# Tuning a minibinder against thermostable hemolysin

The target is thermostable hemolysin from the Azotobacter group.

Target sequence: MHLVRPSPGSVRRQALETFIRTRFADYYAARIRHFMPCLLGFEDEDGEVQAAAGLRPAREARELFLERYLDAPIERVVGECTGLPVVRENIVEVGNFAARGPGGARVLITALTDLVGALGFRWVVFTGTAILLNSFQRLGLPLVELGPADPARMGAELADWGRYYDSHPQVMAIDVAETHGRLRAAGIYQRLGYRPLYREIADVACG

Starting binder sequence: GPTIDQAFLRRVIRRSRRIVGDVVRPSVVIRHEINDDDTVTFVVLIFLENKDGDHYLFRFISRQPLQ

Predicted complex (target, then binder):
């Protein structure tokens, strides 16, 4: 399997959009009208898409999609919920998450954590459904709940989402460095046959 | 240190380039970890960019005898 970040407007970008659109239509009866600026695909050796996700760095966007569910900017909400200093420039929103099965979801979660860490992000924020939350729980990964993804905040766009909100999705955050550390300590990278690019810098104390 | 089997390395690079097609910027990174049983686990990371600006990352793992 390999990871692809297609160029905007390319044929491969359109293939990822079709994969995501079809998965949301099949599972939620939803009609996805908008995609993240950056899409990532996880493909097998035959070029078949097994999982996909979209990224929106907060530093490159005026607003995040999920900020519609919040009463304050994302960096304030995360800071209040965690008690940590949070800088908006270190936040990336993940959306358009689709996979052909639970195994694909776990590999994509692991690969995304490594990638966004290597890119310098501290926080991933997303709207999580029960399936995605269950994958995090099975991996033993900590989640910060930021609040419900209330369908009342969608206005006229709600009609496009079918039964998506029937699962009571939540706005969530993960600490990338902490999540990476837990994946390493639990041997999950080794069990998945995945060697991370992202590394914590170890301080060497001189005696 | 341990050296990855070159036939394997050539095979995985060739396979990756075939999947991508018109490669304009290849890069290869090899990492290893010595196991407790006198084997070595090699991780080969292959970064390819095609002419359309699509970016690919291939990851291959091979466990080989230490030698």
């Amino acid at each position: 399997m390999h990871l692809v970040r297609p160029s905007p407007g390319s044929v491969r970008r359109q293939a990822l959009e079709t994969f995501i659109r079809t998965r949301f239509a099949d599972y939620y009866a939803a009609r996805i009208r908008h995609f993240m600026p950056c899409l990532l695909g996880f493909e097998d050796e035959d070029g078949e898409v097994q999982a996909a996700a979209g990224l929106r760095p907060a530093r490159e966007a005026r607003e995040l999609f999920l900020e519609r569910y919040l009463d304050a900017p994302i960096e304030r909400v995360v800071g209040e919920c965690t008690g940590l200093p949070v800088v908006r420039e270190n936040i990336v929103e993940v959306g358009n998450f689709a996979a052909r099965g639970p195994g694909g979801a776990r590999v994509l979660i692991t690969a995304l954590t490594d990638l966004v860490g290597a890119l310098g992000f501290r926080w991933v924020v997303f709207t999580g459904t029960a399936i995605l939350l269950n994958s995090f729980q099975r991996l033993g990964l900590p989640l910060v709940e930021l609040g419900p993804a209330d369908p009342a905040r969608m206005g006229a766009e709600l009609a496009d989402w079918g039964r998506y909100y029937d699962s009571h999705p939540q706005v969530m955050a993960i600490d990338v460095a902490e999540t990476h550390g837990r994946l390493r300590a639990a041997g999950i990278y080794q069990r998945l046959g995945y060697r991370p690019l992202y590394r914590e810098i170890a301080d060497v104390a001189c005696g | 240190g341990p050296t990855i089997d070159q036939a394997f390395l050539r095979r995985v690079i060739r396979r990756s380039r075939r999947i991508v097609g018109d490669v304009v910027r290849p890069s290869v990174v090899i990492r290893h970890e010595i196991n407790d049983d006198d084997t070595v686990t090699f991780v080969v990371l292959i970064f390819l960019e095609n002419k359309d600006g699509d970016h690919y990352l291939f990851r291959f793992i091979s466990r080989q005898p230490l030698q």

Every structure and every effect on binding described here comes from computation, not from an experiment.

## The binder's three strands

Mutant 1 is V43M/F58D, on the binder's second and third strands. The starting design has no reliably modelled position on the target, so its contacts are unknown. Will this pair let the binder engage the target more strongly?

Prediction: No, less strongly. The mutant cannot be placed reliably either, and the effects of the two substitutions cannot be separated.

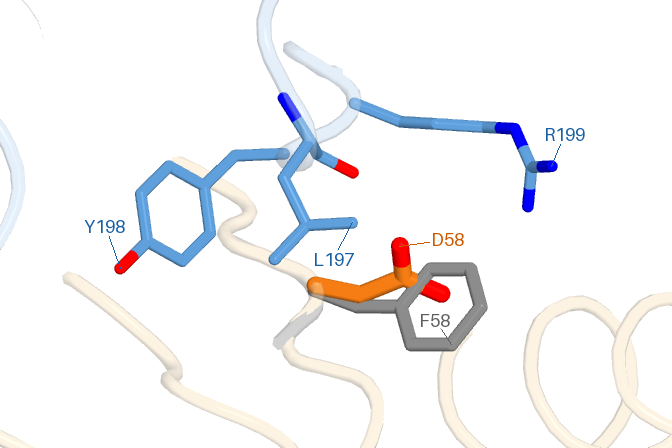
F58D near target L197, Y198 and R199, with the old binder laid onto the new pose (old side chain gray, new one orange, target residues blue). Only one of the repeated predictions is pictured each time, with dashes for its possible hydrogen bonds; the description keeps to bonds found in a majority of the models.

Mutant 2 returns to the start and swaps in D54I, replacing an acid on the third strand with a branched hydrocarbon. Would that be an upgrade for binding?

Prediction: No, a downgrade. There is still no dependable pose to explain why.

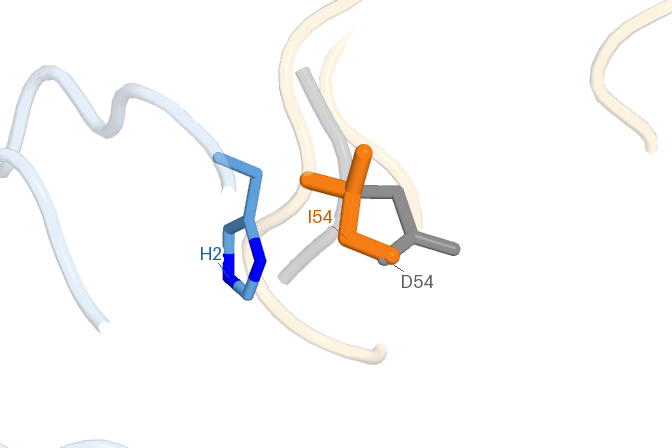
D54I and target H2, with the old binder laid onto the new pose.

Mutant 3, F58M/R59H, replaces aromatic and positively charged neighbors on the same strand. How would it change the binder's engagement with the target?

Prediction: It weakens engagement. Placement remains uncertain, and neither substitution can be blamed alone.

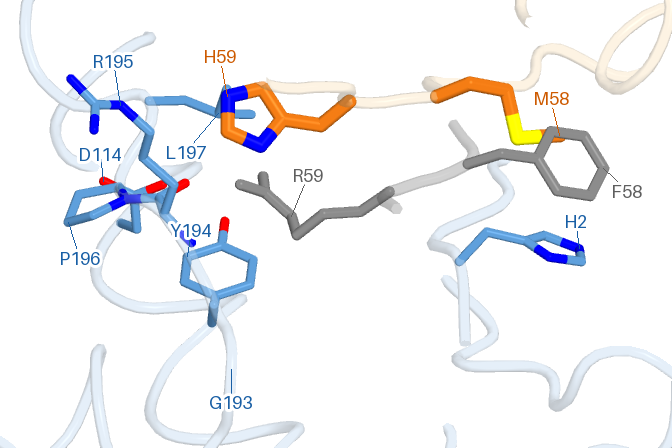
F58M/R59H with target H2, D114 and G193 through L197.

Mutant 4, R31F, trades a charge on the first strand for an aromatic ring. Will the binder engage more strongly?

Prediction: No, less strongly. No trustworthy contacts account for this, and the start remains the best design so far.

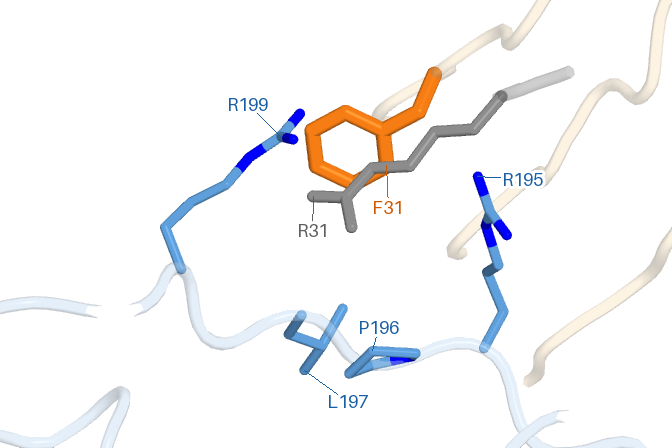
R31F with target R195, P196, L197 and R199.

Mutant 5, L45N, replaces a second-strand leucine with a polar side chain of similar size. Would that be an upgrade?

Prediction: Yes, a large upgrade, and L45N is carried forward. The binder now takes a well-defined pose, yet its N45 only grazes target L197. That contact hardly explains the gain, so the effect may be indirect, perhaps through how the binder's sheet sits against the target.

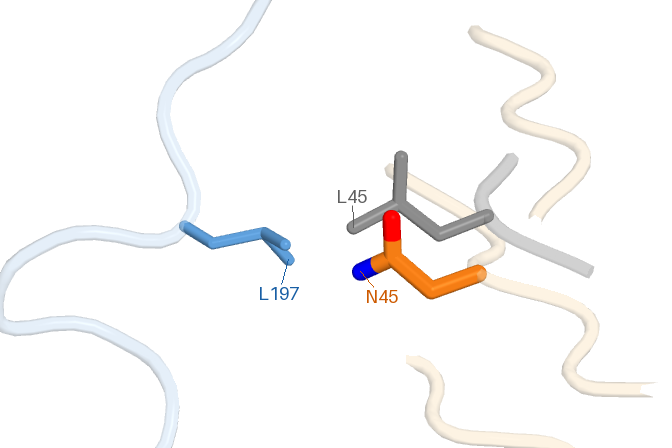
L45N beside target L197.

## Where the sheet meets both ends of the target chain

Mutant 6 adds F58I. In the best design so far, the binder's F58 ring rests against target H2. How would the substitution change engagement?

Prediction: It weakens engagement sharply, and the pose becomes uncertain again. Isoleucine is also hydrophobic, which suggests that this position needs the shape of phenylalanine, whose flat ring can lie against a histidine.

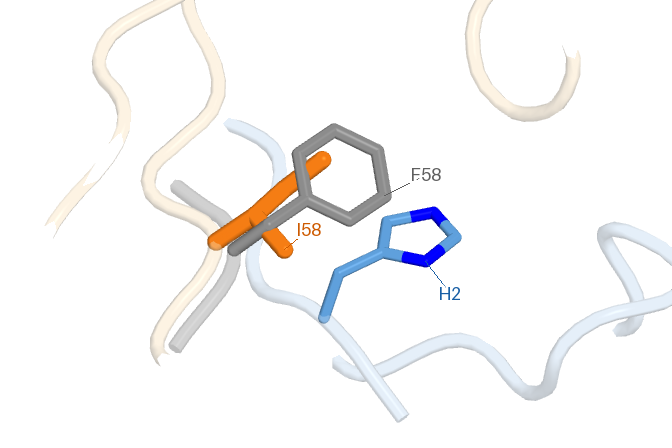
F58I and target H2, with the mutant laid onto the earlier design's pose.

Mutant 7 makes S27R on the first strand, where the serine has no consistent contact with the target. Will the longer side chain let the binder engage more strongly?

Prediction: No, about as strongly, so it is not kept. R27 forms a salt bridge with target D203, and binder R18 and I19 pick up contacts, but binder R15 loses its salt bridge to target E45. The gains and the loss may cancel.

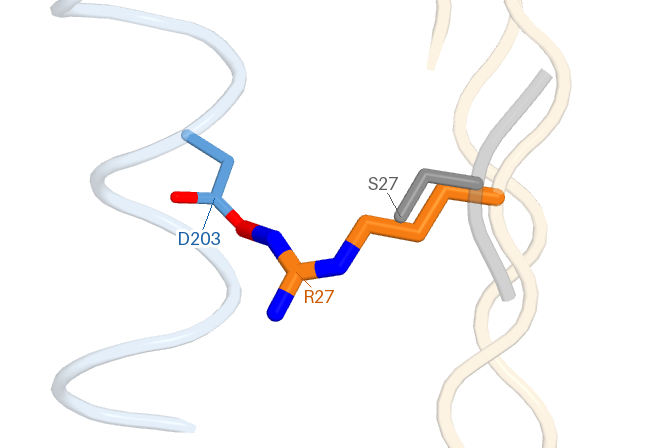
S27R beside target D203.

Mutant 8 is N45R/L57F. Binder N45 brushes target L197, while binder L57 lies against target L3 and shares a backbone hydrogen bond with it. Would this pair be an upgrade?

Prediction: No, a downgrade. F57 keeps both interactions with L3, but R45 finds no lasting partner and the binder shifts on the target. Extra bulk at either position could be responsible.

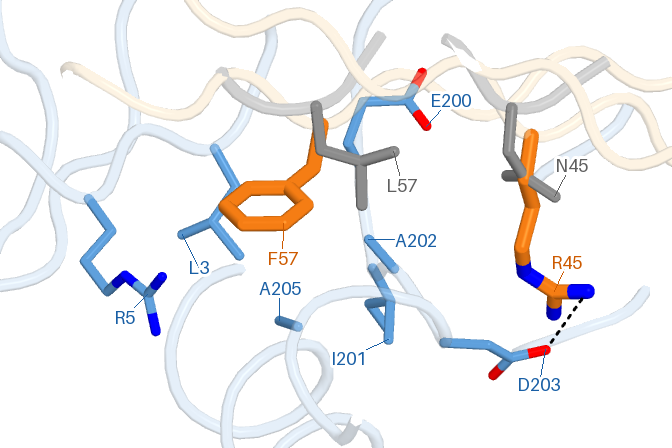
N45R/L57F with target L3, R5, E200 through D203, and A205.

Mutant 9 is F58H/R59M. Binder F58 sits against target H2, and binder R59 hydrogen-bonds to target Y194 and the backbone of target R195. What does the pair do to engagement?

Prediction: It weakens engagement greatly, leaving no reliable pose. The earlier F58I result makes the loss of phenylalanine a plausible cause, though R59M may contribute.

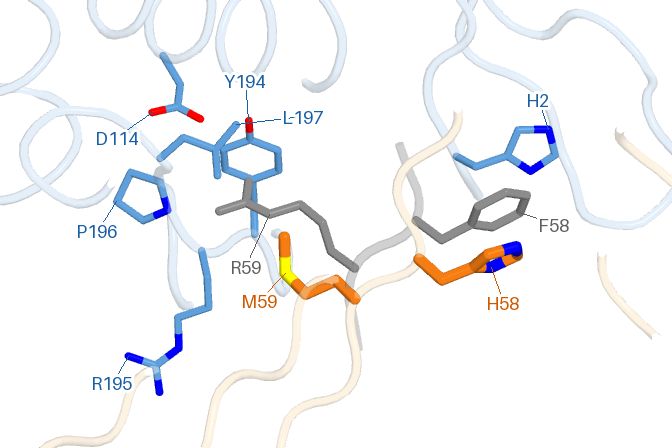
F58H/R59M laid onto the earlier design's pose, with target H2, D114 and Y194 through L197.

Mutant 10, S27R/R59Q, changes the unengaged serine along with the arginine that bonds to target Y194 and R195. Will the binder engage more strongly?

Prediction: Yes, more strongly, and both substitutions join L45N in the best design so far. Q59 keeps the hydrogen bond to the R195 backbone, nestles against target R195 and L197, and makes a backbone hydrogen bond with target M1. R27 bonds to the backbone of target E200. Nearby, binder L57 gains contact with L197, and binder Y56 moves from target H2 to R12. Since S27R alone made little difference, R59Q probably drives the gain, alone or together with R27. A shorter, neutral side chain that still hydrogen-bonds may suit a spot beside the positive R195.

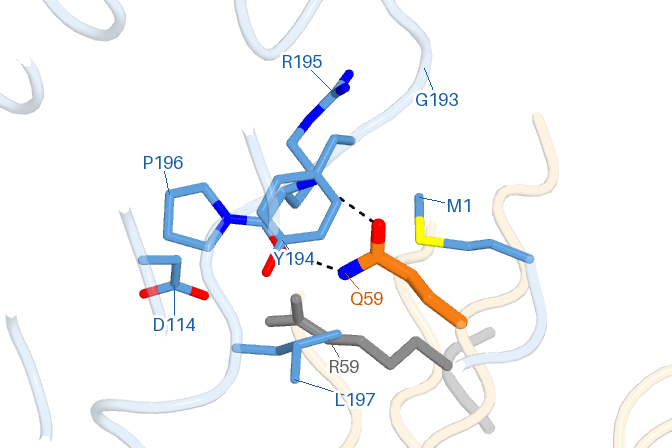
R59Q with target M1, D114 and G193 through L197.

## The two ends of the third strand

Mutant 11 makes D54Q. The binder's aspartate tucks against target P6 and hydrogen-bonds to target S10 and the backbone of S7. Would glutamine be an upgrade?

Prediction: No, a steep downgrade, and the binder can no longer be placed with confidence. A short, charged hydrogen-bond acceptor seems to fit this target loop in a way that the longer, neutral glutamine does not. That reading also agrees with D54I.

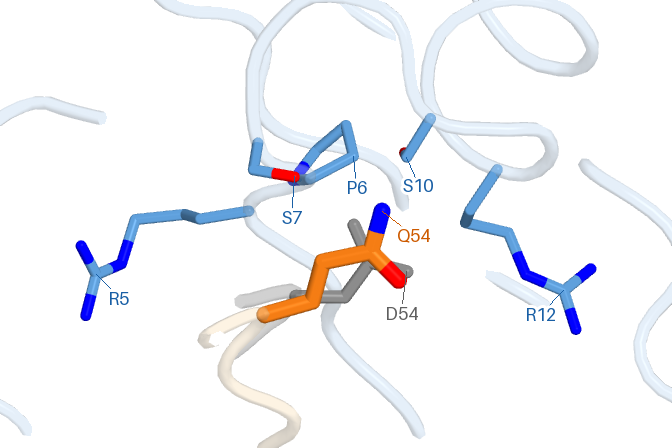
D54Q laid onto the earlier design's pose, with target R5, P6, S7, S10 and R12.

Mutant 12 is A7D/I61T. A7, on the binder's first helix, has no regular target contact, while binder I61 leans on target G193 and R195. How would the pair change engagement?

Prediction: It leaves engagement essentially unchanged and is not kept. Neither new residue holds a target contact. Binder Q59 loses its bond to target M1, binder D54 gains contact with target R12, and binder Y56 returns from R12 to H2. The packing of I61 appears dispensable, or these adjustments compensate for it.

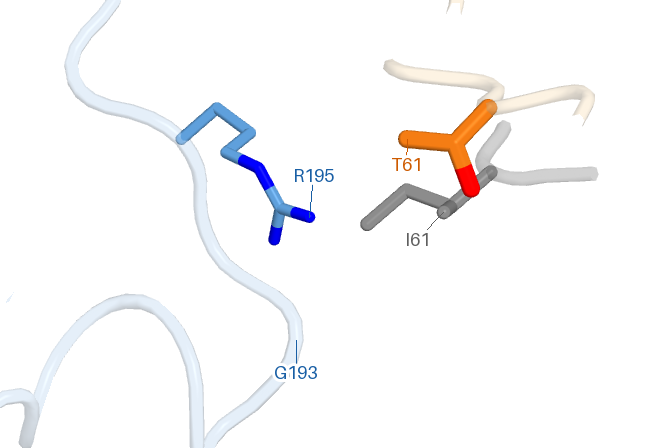
I61T with target G193 and R195.

## The helix and the edges of the interface

Mutant 13 makes I19Y on the binder's first helix, where isoleucine only skims target H2. Will tyrosine let the binder engage more strongly?

Prediction: No, about as strongly, so I19 stays. Y19 hydrogen-bonds to target H2 and E43 and presses against H2 and G47. The added contacts do not explain the flat result, although polar groups must give up bonds to water to make them.

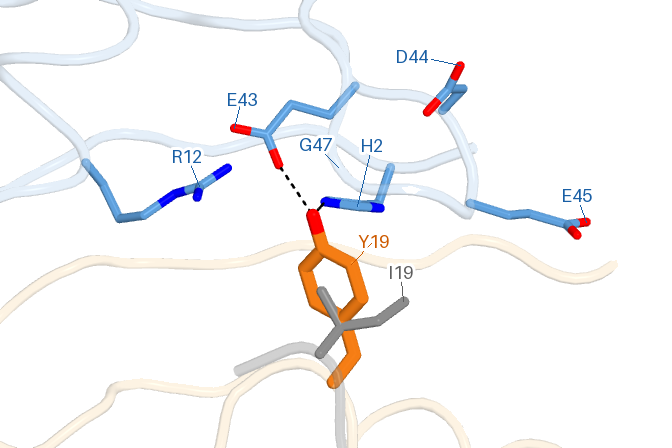
I19Y with target H2, R12, E43, D44, E45 and G47.

Mutant 14 swaps in E33T on the first strand, where glutamate forms a salt bridge with target R195. Would that be an upgrade?

Prediction: No, more of a wash, and E33 stays. T33 has no stable partner, and binder R27 and Q59 lose their bonds to target E200 and M1, respectively. Meanwhile, binder R31 settles against E200, and binder Y56 trades target R12 for H2. The salt bridge seems to offer little net benefit.

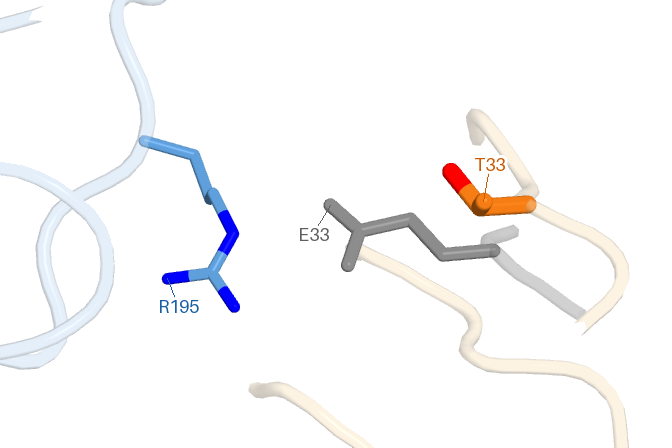
E33T beside target R195.

Mutant 15 makes F60R on the third strand, where phenylalanine has only glancing contact with target H2. How would it change engagement?

Prediction: It strengthens engagement, and F60R is kept. R60 forms a salt bridge with target E45. Binder D54 gains contact with target R12 as binder Y56 moves from R12 to H2, while binder R27 and R31 lose their hydrogen bond and salt bridge to target E200. The likely benefit is that an underused ring gives way to a charge that complements the target.

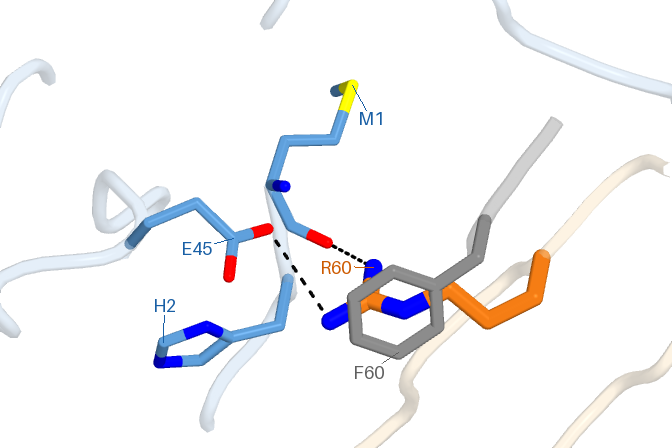
F60R with target M1, H2 and E45.

## The whole interface

The best design overall is mutant 15, carrying S27R/L45N/R59Q/F60R. It is predicted to bind far better than the start, with a confidently modelled interface.

Final binder sequence: GPTIDQAFLRRVIRRSRRIVGDVVRPRVVIRHEINDDDTVTFVVNIFLENKDGDHYLFQRISRQPLQ

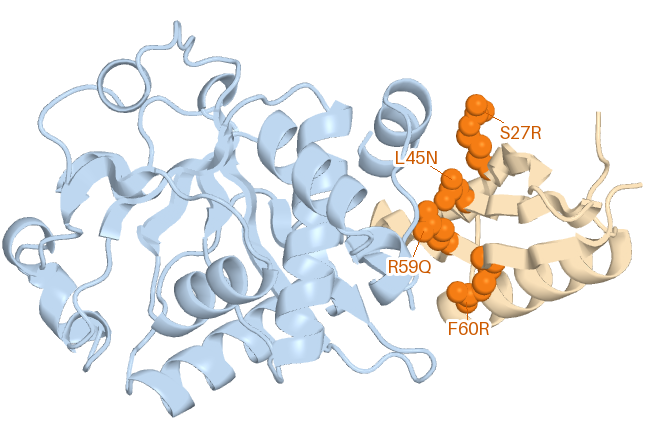
The final complex, with the target pale blue, the binder pale orange and side chains that differ from the start shown as orange spheres.

The predictions favor a binder whose third strand pairs with the target's N-terminal strand, through backbone hydrogen bonds from binder H55 and L57 to target R5 and L3. Along that binder strand, they favor a short aspartate at 54 for the target's P6 to S10 loop, phenylalanine at 58 against H2, a neutral glutamine at 59 beside R195, and a positive arginine at 60 facing E45. On the second strand, they strongly prefer asparagine to leucine at 45, despite its slight contact.

The target's C-terminal stretch supplies the other side of the modelled interface. Binder V29 and F47 offer hydrophobic surface to target I201, binder V43 and I61 lie against target R195, and binder R31 meets target P196 and Y198. These positions are less thoroughly probed.

The clearest things to avoid are replacing binder D54 or F58, and a phenylalanine at 31 also fares poorly in the starting design. Extra contacts alone are a weak guide: those from Y19, or from R27 by itself, leave predicted binding about where it was.